Scientist: The target is an RNase A-like domain-containing protein from Pseudomonas.

Target sequence: MSTHEAQGGHLIIKHIGRTDTQLAQGLQAEPHIPAASTFSDRAGAEAAVSEALKVNAQKVQDFLSSKKSKTTITHHLNQPVGVSLLSGATHPQPALKLLLVLKKDPKLPLGYFLLTGFPEL

Starting minibinder: GEEDEIIRLLRRAARVAYDLYRRAERRRRDEDAEDELIDLLMELSFYLDDDDNFFGMLIYYAIAIVNDEVDPSYYREIYDLARRMLRELQ

Here is the predicted structure of the unmutated complex.
């Protein structure tokens, strides 16, 4: 299990393996939300997260050197990592974008952990 | 218990959101309070099932704050959301 999940990144797990029905139900309950998303599986999610952090390593270092406590990283993939159901749509679409929220924690070896992450269109 | 912790978090979130709303009306920022509110919203969403009525809203607002994409009405909406959640628990 990644260090990020051990330190409070449980929200990434909540975005794995949701069905179309679950996505639709979430949007109906909260009509102001623009989309509901899910990773297809854990292995794909972990690979995508690892790629995003590796490709964006300079942005992570810049974040760690800044005064900000939290930041987002958006990363584009060559293959879908999951699906996203737009509000008002009947069918989910393949999601090739990943959003991560990083939070500083100077006590950790990396100096941060992933607070959450999910696919986007 | 867990319900008591959720109630405590909701009360704090409502207070912080309302104070931020009032400061935003005066065009003032409080980055520490914004950071606290993000943490509160994320922690609250941890207690919810992912198909819960409130889960997506908590995440949506938290990310908007992280990205500095909020306007003053968002803080009032977060306040109202926290108050609604409190009423459903009490």
């Amino acid at each position: 299990m990644s260090t990020h999940e051990a330190q409070g990144g449980h929200l990434i797990i909540k975005h794995i393996g949701r069905t179309d029905t679950q996505l639709a139900q979430g949007l109906q309950a909260e009509p102001h939300i623009p989309a509901a998303s899910t990773f297809s599986d854990r292995a794909g999610a972990e690979a995508a997260v690892s790629e995003a952090l590796k490709v964006n390593a300079q942005k992570v270092q810049d974040f760690l050197s800044s005064k900000k406590s939290k930041t987002t990283i958006t990363h584009h993939l060559n293959q879908p990592v999951g699906v996203s159901l737009l509000s008002g749509a009947t069918h989910p679409q393949p999601a090739l974008k990943l959003l991560l929220v990083l939070k500083k924690d100077p006590k950790l070896p990396l100096g941060y952990f992933l607070l959450t992450g999910f696919p986007e269109l | 218990g867990e319900e008591d912790e959720i109630i405590r978090l909701l009360r704090r979130a409502a207070r912080v959101a309302y104070d931020l709303y009032r400061r935003a009306e005066r065009r003032r920022r409080d980055e520490d309070a914004e950071d606290e509110l993000i943490d509160l919203l994320m922690e609250l969403s941890f207690y919810l099932d992912d198909d819960d009525n409130f889960f997506g809203m908590l995440i949506y607002y938290a990310i908007a704050i992280v990205n500095d994409e909020v306007d003053p009405s968002y803080y009032r909406e977060i306040y109202d959301l926290a108050r609604r959640m409190l009423r459903e628990l009490q």

Colleague: All the structures and binding outcomes here are computed predictions, not measurements.

Scientist: The first round gives the binder p.Asp35Gln/p.Tyr60Lys. Asp35 bonds to target Ser69 and Lys70, and Tyr60 rests on target Pro34. What happens?

Colleague: It is predicted to bind far worse, with no reliable placement. Losing Asp35's salt bridge to Lys70, the aromatic ring, or both could explain it. The starting design remains the template.

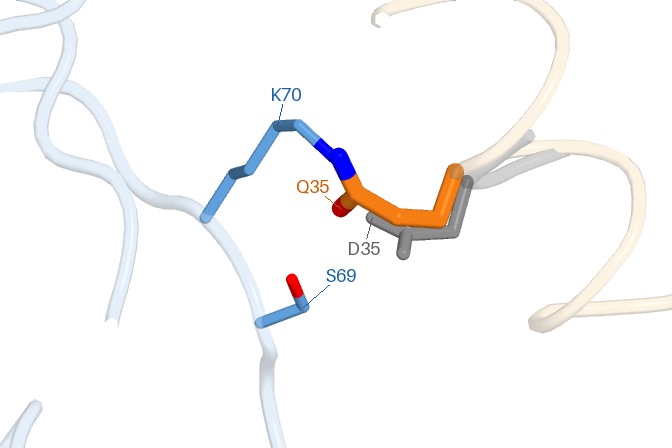
p.Asp35Gln overlaid on the earlier pose by target Ser69 and Lys70, with the old side chain gray, the new orange and target residues blue. In every panel, a dashed line is a polar contact in that particular model; the text goes by what most predictions agree on, which may be fewer bonds.

Scientist: And p.Leu48Tyr/p.Asn53Ala? In the binder's loop, Leu48's backbone bonds to target Lys14 and Asn53 touches target Ala29.

Colleague: That ranks lower. Both contacts survive, so they don't explain the drop.

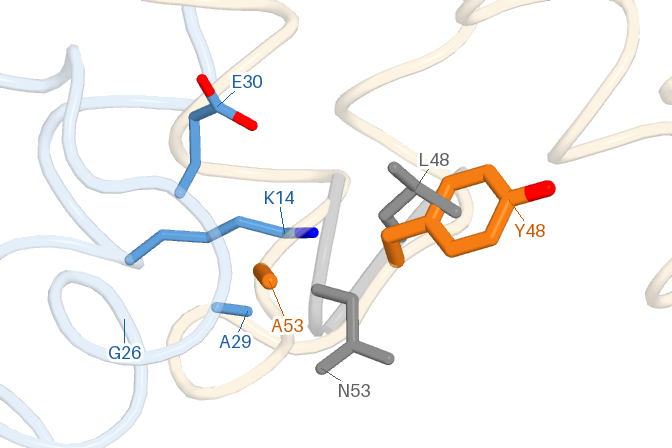
p.Leu48Tyr/p.Asn53Ala with target Lys14, Gly26, Ala29 and Glu30.

Scientist: What about p.Met42Val/p.Phe55Val? Met42 lies against target Leu11, Leu115 and Thr116, and Phe55 against target Lys14 and His15.

Colleague: The pair is expected to hurt, and the pose becomes uncertain. Valine may be too short to fill either space, and it favors helices less.

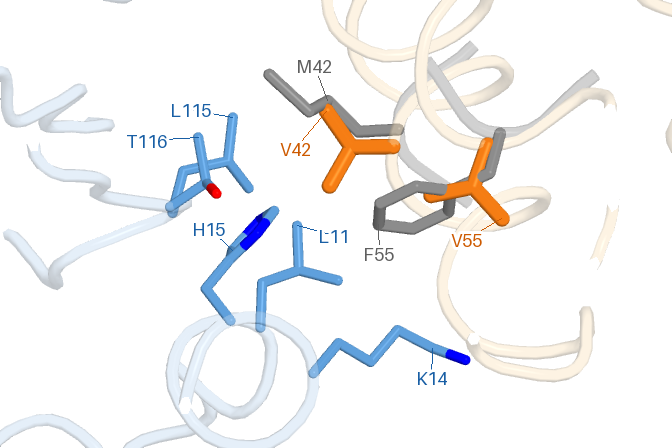
p.Met42Val/p.Phe55Val with target Leu11, Lys14, His15, Leu115 and Thr116.

Scientist: Next is p.Ile38Thr/p.Ile63Phe. Ile38 leans on target Lys70, while Ile63 meets target Leu99, Val101 and Phe118.

Colleague: The modelled interface deteriorates sharply, leaving no dependable pose. A rigid ring may crowd those strand residues, though Thr38 could share the blame.

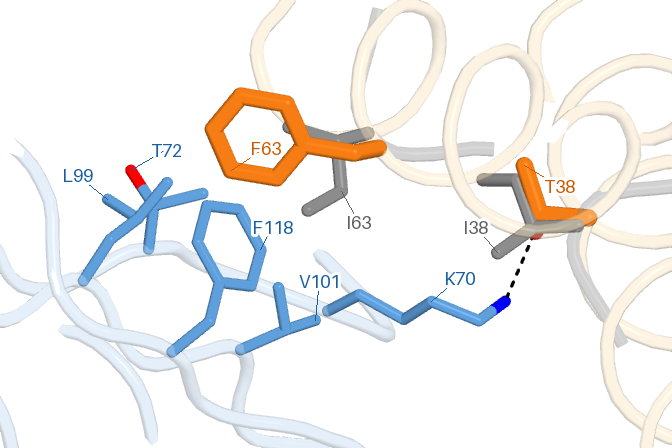
p.Ile38Thr/p.Ile63Phe with target Lys70, Leu99, Val101 and Phe118.

Scientist: How does p.Ser45Ile/p.Phe46Ser fare? Ser45 grazes target Leu11 and Lys14. Phe46 covers target His10, and its backbone bonds to Lys14.

Colleague: It is predicted to bind worse. Ile45 settles against Leu11, but Ser46 gives up both of Phe46's contacts, and binder Ile63 loses target Val101. The added packing probably cannot replace the ring.

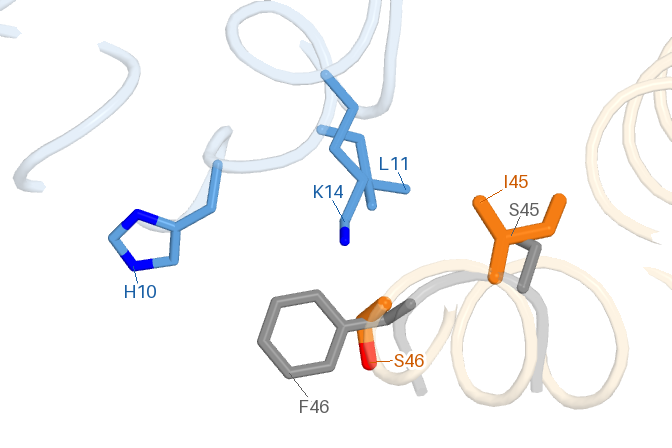
p.Ser45Ile/p.Phe46Ser with target His10, Leu11 and Lys14.

Scientist: Then p.Asp39Gln/p.Met57His? Asp39 forms salt bridges with target Lys70 and Lys103, and Met57 lies along target Glu30, His32 and Ile33.

Colleague: That ranks far lower, with no convincing pose. Neutral glutamine cannot balance two lysines, and histidine may lack the flexibility to follow that target loop.

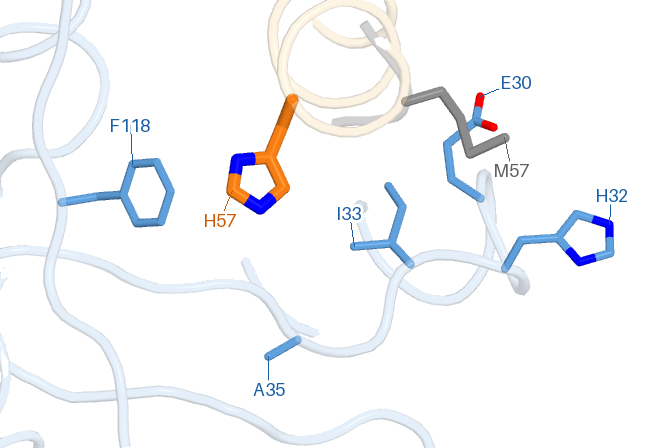
p.Met57His overlaid on the earlier pose by target Glu30, His32 and Ile33.

Scientist: What of p.Asp39Gly/p.Phe46Trp, replacing the acid between the target lysines and the ring on target His10?

Colleague: It is computed to be strongly unfavorable, and the placement is unreliable. Glycine removes the charge and tends to loosen helices, while tryptophan may be too large.

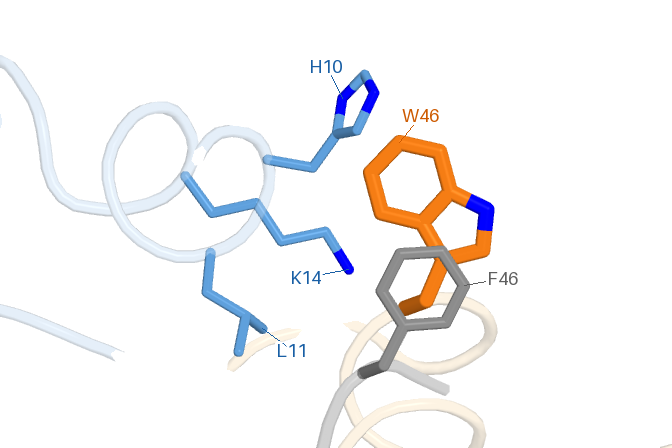
p.Phe46Trp with target His10, Leu11 and Lys14.

Scientist: And p.Asp35Ser/p.Phe54Tyr? Asp35 holds target Ser69 and Lys70, whereas Phe54 has no lasting target contact.

Colleague: This is expected to hurt. Ser35 hydrogen-bonds to both residues but has no salt bridge, suggesting that the charge matters. Tyr54 stays unengaged, and binder Tyr60 gains target Ile33.

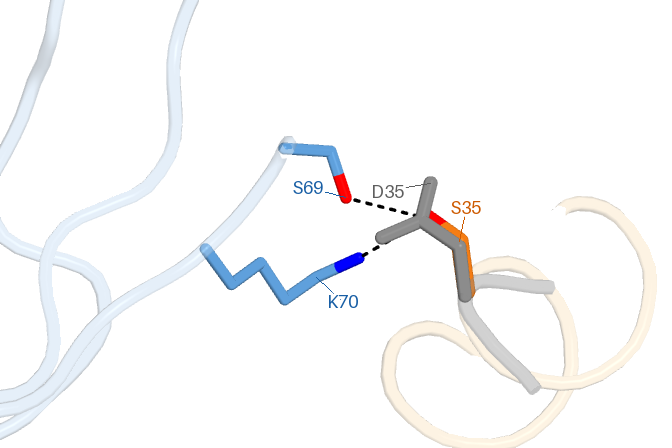
p.Asp35Ser with target Ser69 and Lys70.

Scientist: Now p.Met57Arg/p.Asn67Arg. Met57 lines the target's Glu30 loop, and Asn67 touches and hydrogen-bonds to target Thr72.

Colleague: The modelled interface improves, making this the template. Arg57 keeps the packing, pairs with Glu30 and bonds to target His32. Arg67 trades Thr72 for packing on target Leu99 and a salt bridge to target Glu120. Arginine plausibly suits both sites because its long stem packs while its tip reaches polar partners.

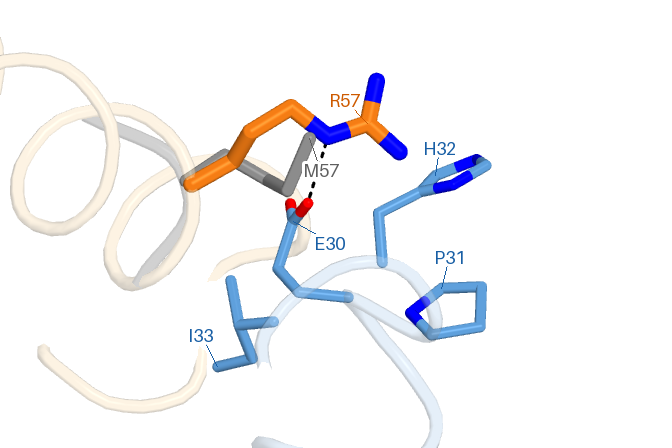
p.Met57Arg with target Glu30, Pro31, His32 and Ile33.

Scientist: On that template, what does p.Asp35Ser/p.Asn53Lys do? Asp35 still pairs with target Lys70, and Asn53 only brushes target Ala29 and Glu30.

Colleague: It is predicted to bind much worse. Ser35 again offers hydrogen bonds without charge, and Lys53 finds no firm partner. The lost salt bridge is a suspect, but the contacts don't explain so large a fall.

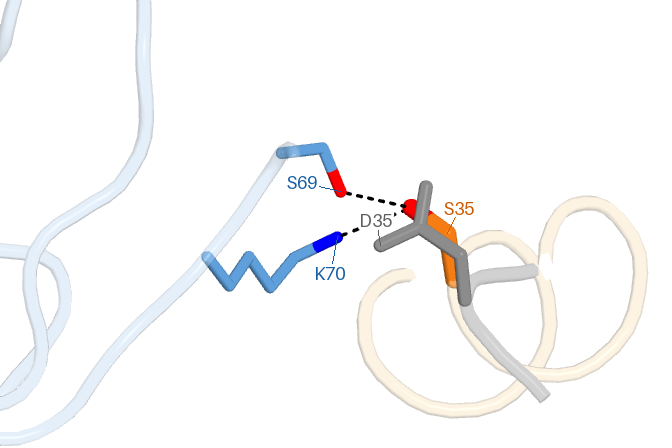
p.Asp35Ser with target Ser69 and Lys70.

Scientist: How about p.Phe46Glu/p.Arg67Ala? Phe46 sits on target His10, and Arg67 reaches target Leu99 and Glu120.

Colleague: The design ranks far lower, and its pose is in doubt. Glutamate is probably a poor substitute for a flat, nonpolar ring, and alanine cannot form a salt bridge.

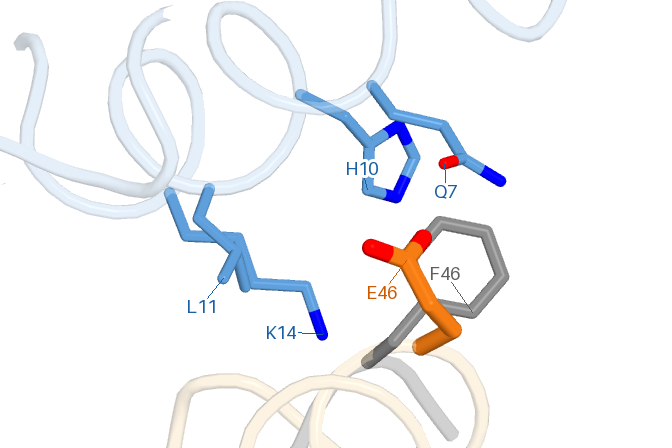
p.Phe46Glu overlaid on the earlier pose by target His10, Leu11 and Lys14.

Scientist: And p.Phe54Tyr/p.Arg67Tyr, changing the unengaged ring and the partner of target Glu120?

Colleague: That is computed to be very unfavorable, with no trustworthy placement. Tyrosine offers bulk without charge, so Arg67's charge may be what counts, although Tyr54 is never tested alone.

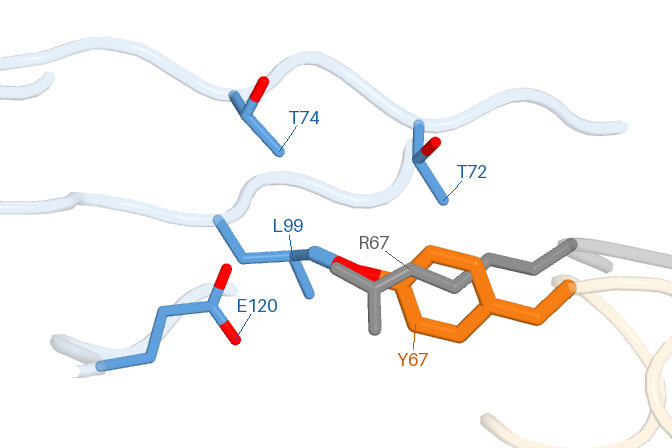
p.Arg67Tyr with target Thr72, Thr74, Leu99 and Glu120.

Scientist: Next comes p.Ile63Thr/p.Glu77Arg. Ile63 now touches target Leu99 and Phe118, and Glu77 makes no consistent target contact.

Colleague: It is predicted to bind better and becomes the template. Thr63 keeps only Leu99. Arg77 lies against target His32, while binder Arg57 loses its hydrogen bond there. Position 63 may prefer a compact residue, or the charge reversal near the target's Glu30 loop may help.

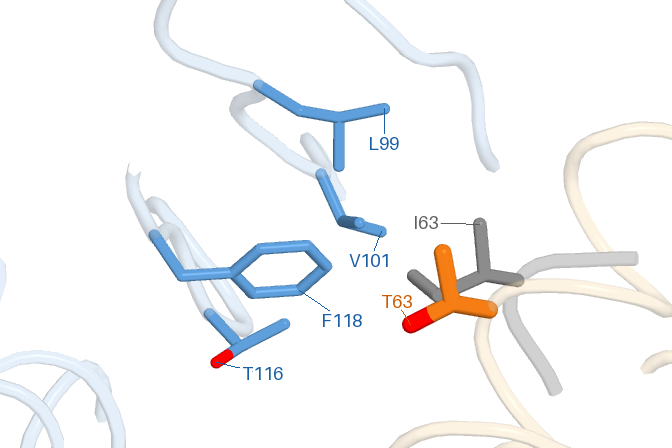
p.Ile63Thr with target Leu99, Val101, Thr116 and Phe118.

Scientist: What about p.Asp39Ser/p.Gly56Met? Asp39 bridges target Lys70 and Lys103, and Gly56 skims target Ile33.

Colleague: The modelled interface deteriorates. Ser39 hardly reaches Lys103, and Met56 only grazes target Ile33 and Ala36. Binder Glu31 and Glu34 pick up target Ser69 and Lys70, respectively, but Asp35's backbone bond and Arg57's salt bridge disappear. Those neighboring acids apparently cannot make up the losses.

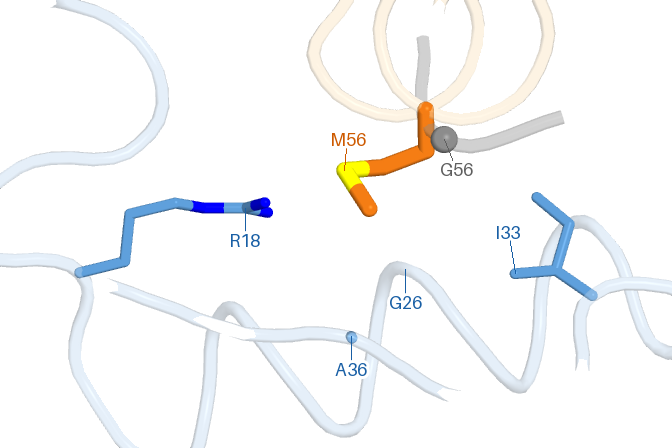
p.Gly56Met with target Arg18, Gly26, Ile33 and Ala36.

Scientist: Then p.Asp51Ser/p.Phe55Leu? Asp51 lightly touches target Gln22 and Gln25, while Phe55 rests on target Lys14 and His15.

Colleague: That ranks lower. Ser51 loses touch with the target, and Leu55 keeps Lys14 but not His15. Together with the valine variant, this hints that the site needs a ring's breadth.

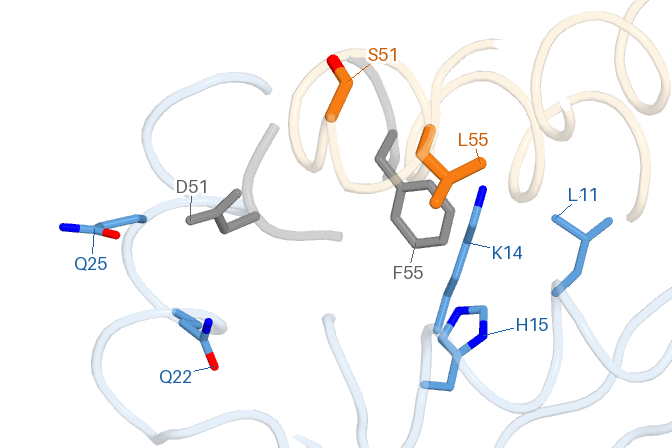
p.Asp51Ser/p.Phe55Leu with target Leu11, Lys14, His15, Gln22 and Gln25.

Scientist: And p.Ile38Ala/p.Asp50Ser? Ile38 leans on target Lys70, and Asp50 now sits against target Lys14.

Colleague: The pair is expected to help, so it joins the template. Ala38 scarcely meets Lys70. Ser50 keeps Lys14 and adds a backbone bond to target Arg18. Binder Met42 gains target Val101, and Arg57 exchanges Glu30 for the backbones of target Gly26 and Ala29. Smaller side chains may let the binder settle differently, though neither swap can be credited alone.

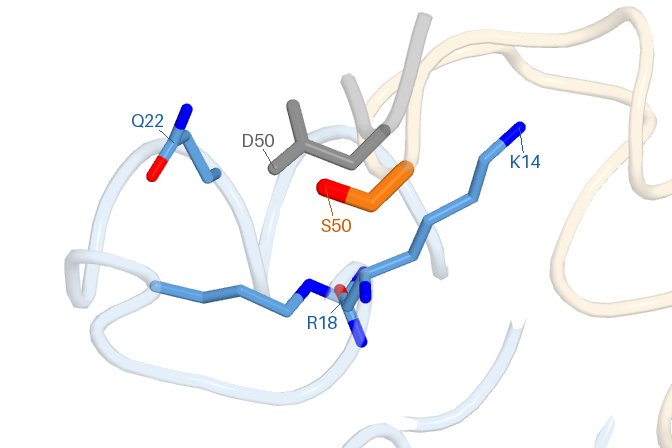
p.Asp50Ser with target Lys14, Arg18 and Gln22.

Scientist: What does p.Asp49Arg/p.Asp68Gly do? Neither loop aspartate holds the target steadily.

Colleague: It is predicted to bind far worse. Arg49 just brushes target His10 and Lys14, and Gly68 stays unengaged. Binder Arg57 and Tyr61 gain target Glu30, but binder residues 45, 46 and 48 all lose backbone bonds to Lys14. A positive charge nearby may disturb that lysine's seat.

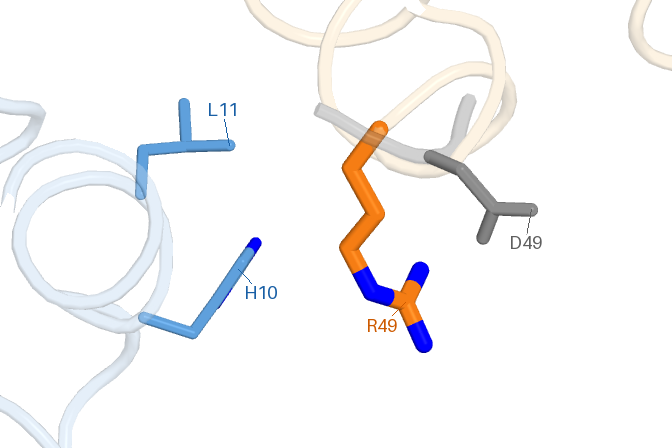
p.Asp49Arg with the old binder overlaid on the new pose, by target His10 and Leu11.

Scientist: How about p.Leu48Ile/p.Asp51Glu? Leu48's backbone bonds to target Lys14, and Asp51 skims target Gln22 and Gln25.

Colleague: It is computed to be unfavorable. Ile48 keeps its bond, and Glu51 touches and hydrogen-bonds to Gln22. Binder Arg57, Tyr61 and Arg77 gain contacts at target Glu30 or His32, but Arg57 lets go of the Gly26 and Ala29 backbones, which may cost more.

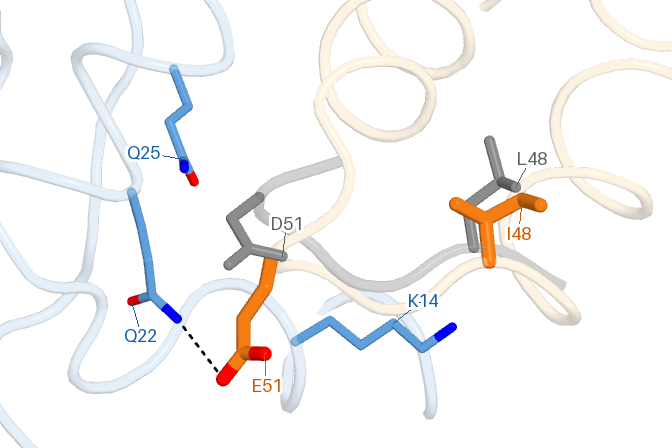
p.Leu48Ile/p.Asp51Glu with target Lys14, Gln22 and Gln25.

Scientist: Which design is best overall?

Colleague: The one carrying p.Ile38Ala/p.Asp50Ser/p.Met57Arg/p.Ile63Thr/p.Asn67Arg/p.Glu77Arg. It is predicted to bind far better than the start, with a confidently modelled interface.

Its sequence: GEEDEIIRLLRRAARVAYDLYRRAERRRRDEDAEDELADLLMELSFYLDSDDNFFGRLIYYATAIVRDEVDPSYYRRIYDLARRMLRELQ

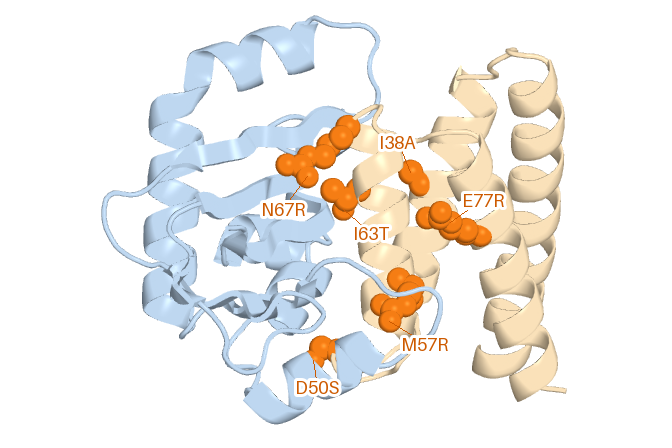
The whole final complex, target pale blue and binder pale orange, with side chains that differ from the start as orange spheres.

Scientist: So what does this target want from a binder?

Colleague: Every swap comes paired, so individual roles are inferences. The predictions favor acids at binder positions 35 and 39, facing target Lys70 and Lys103. They favor a long nonpolar Met42 against target Leu11, Val101, Leu115 and Thr116, with Phe46 on target His10 and Phe55 on target Leu11, Lys14 and His15. The backbone at binder 45, 46 and 48 holds Lys14, while Ile59, Tyr60 and Val66 add packing.

They also favor arginine at binder 57, bonding to the backbones of target Gly26, Leu27, Ala29 and Pro31, and at 67, pairing with target Glu120. Small residues fit at binder 38, 50 and 63. Arg77 is carried along without a steady contact in the best design.

The changes they disfavor are neutralizing Asp35 or Asp39, replacing Phe46, Phe55 or Arg67, shortening Met42, putting a ring at 63, and disturbing the binder loop that cradles target Lys14.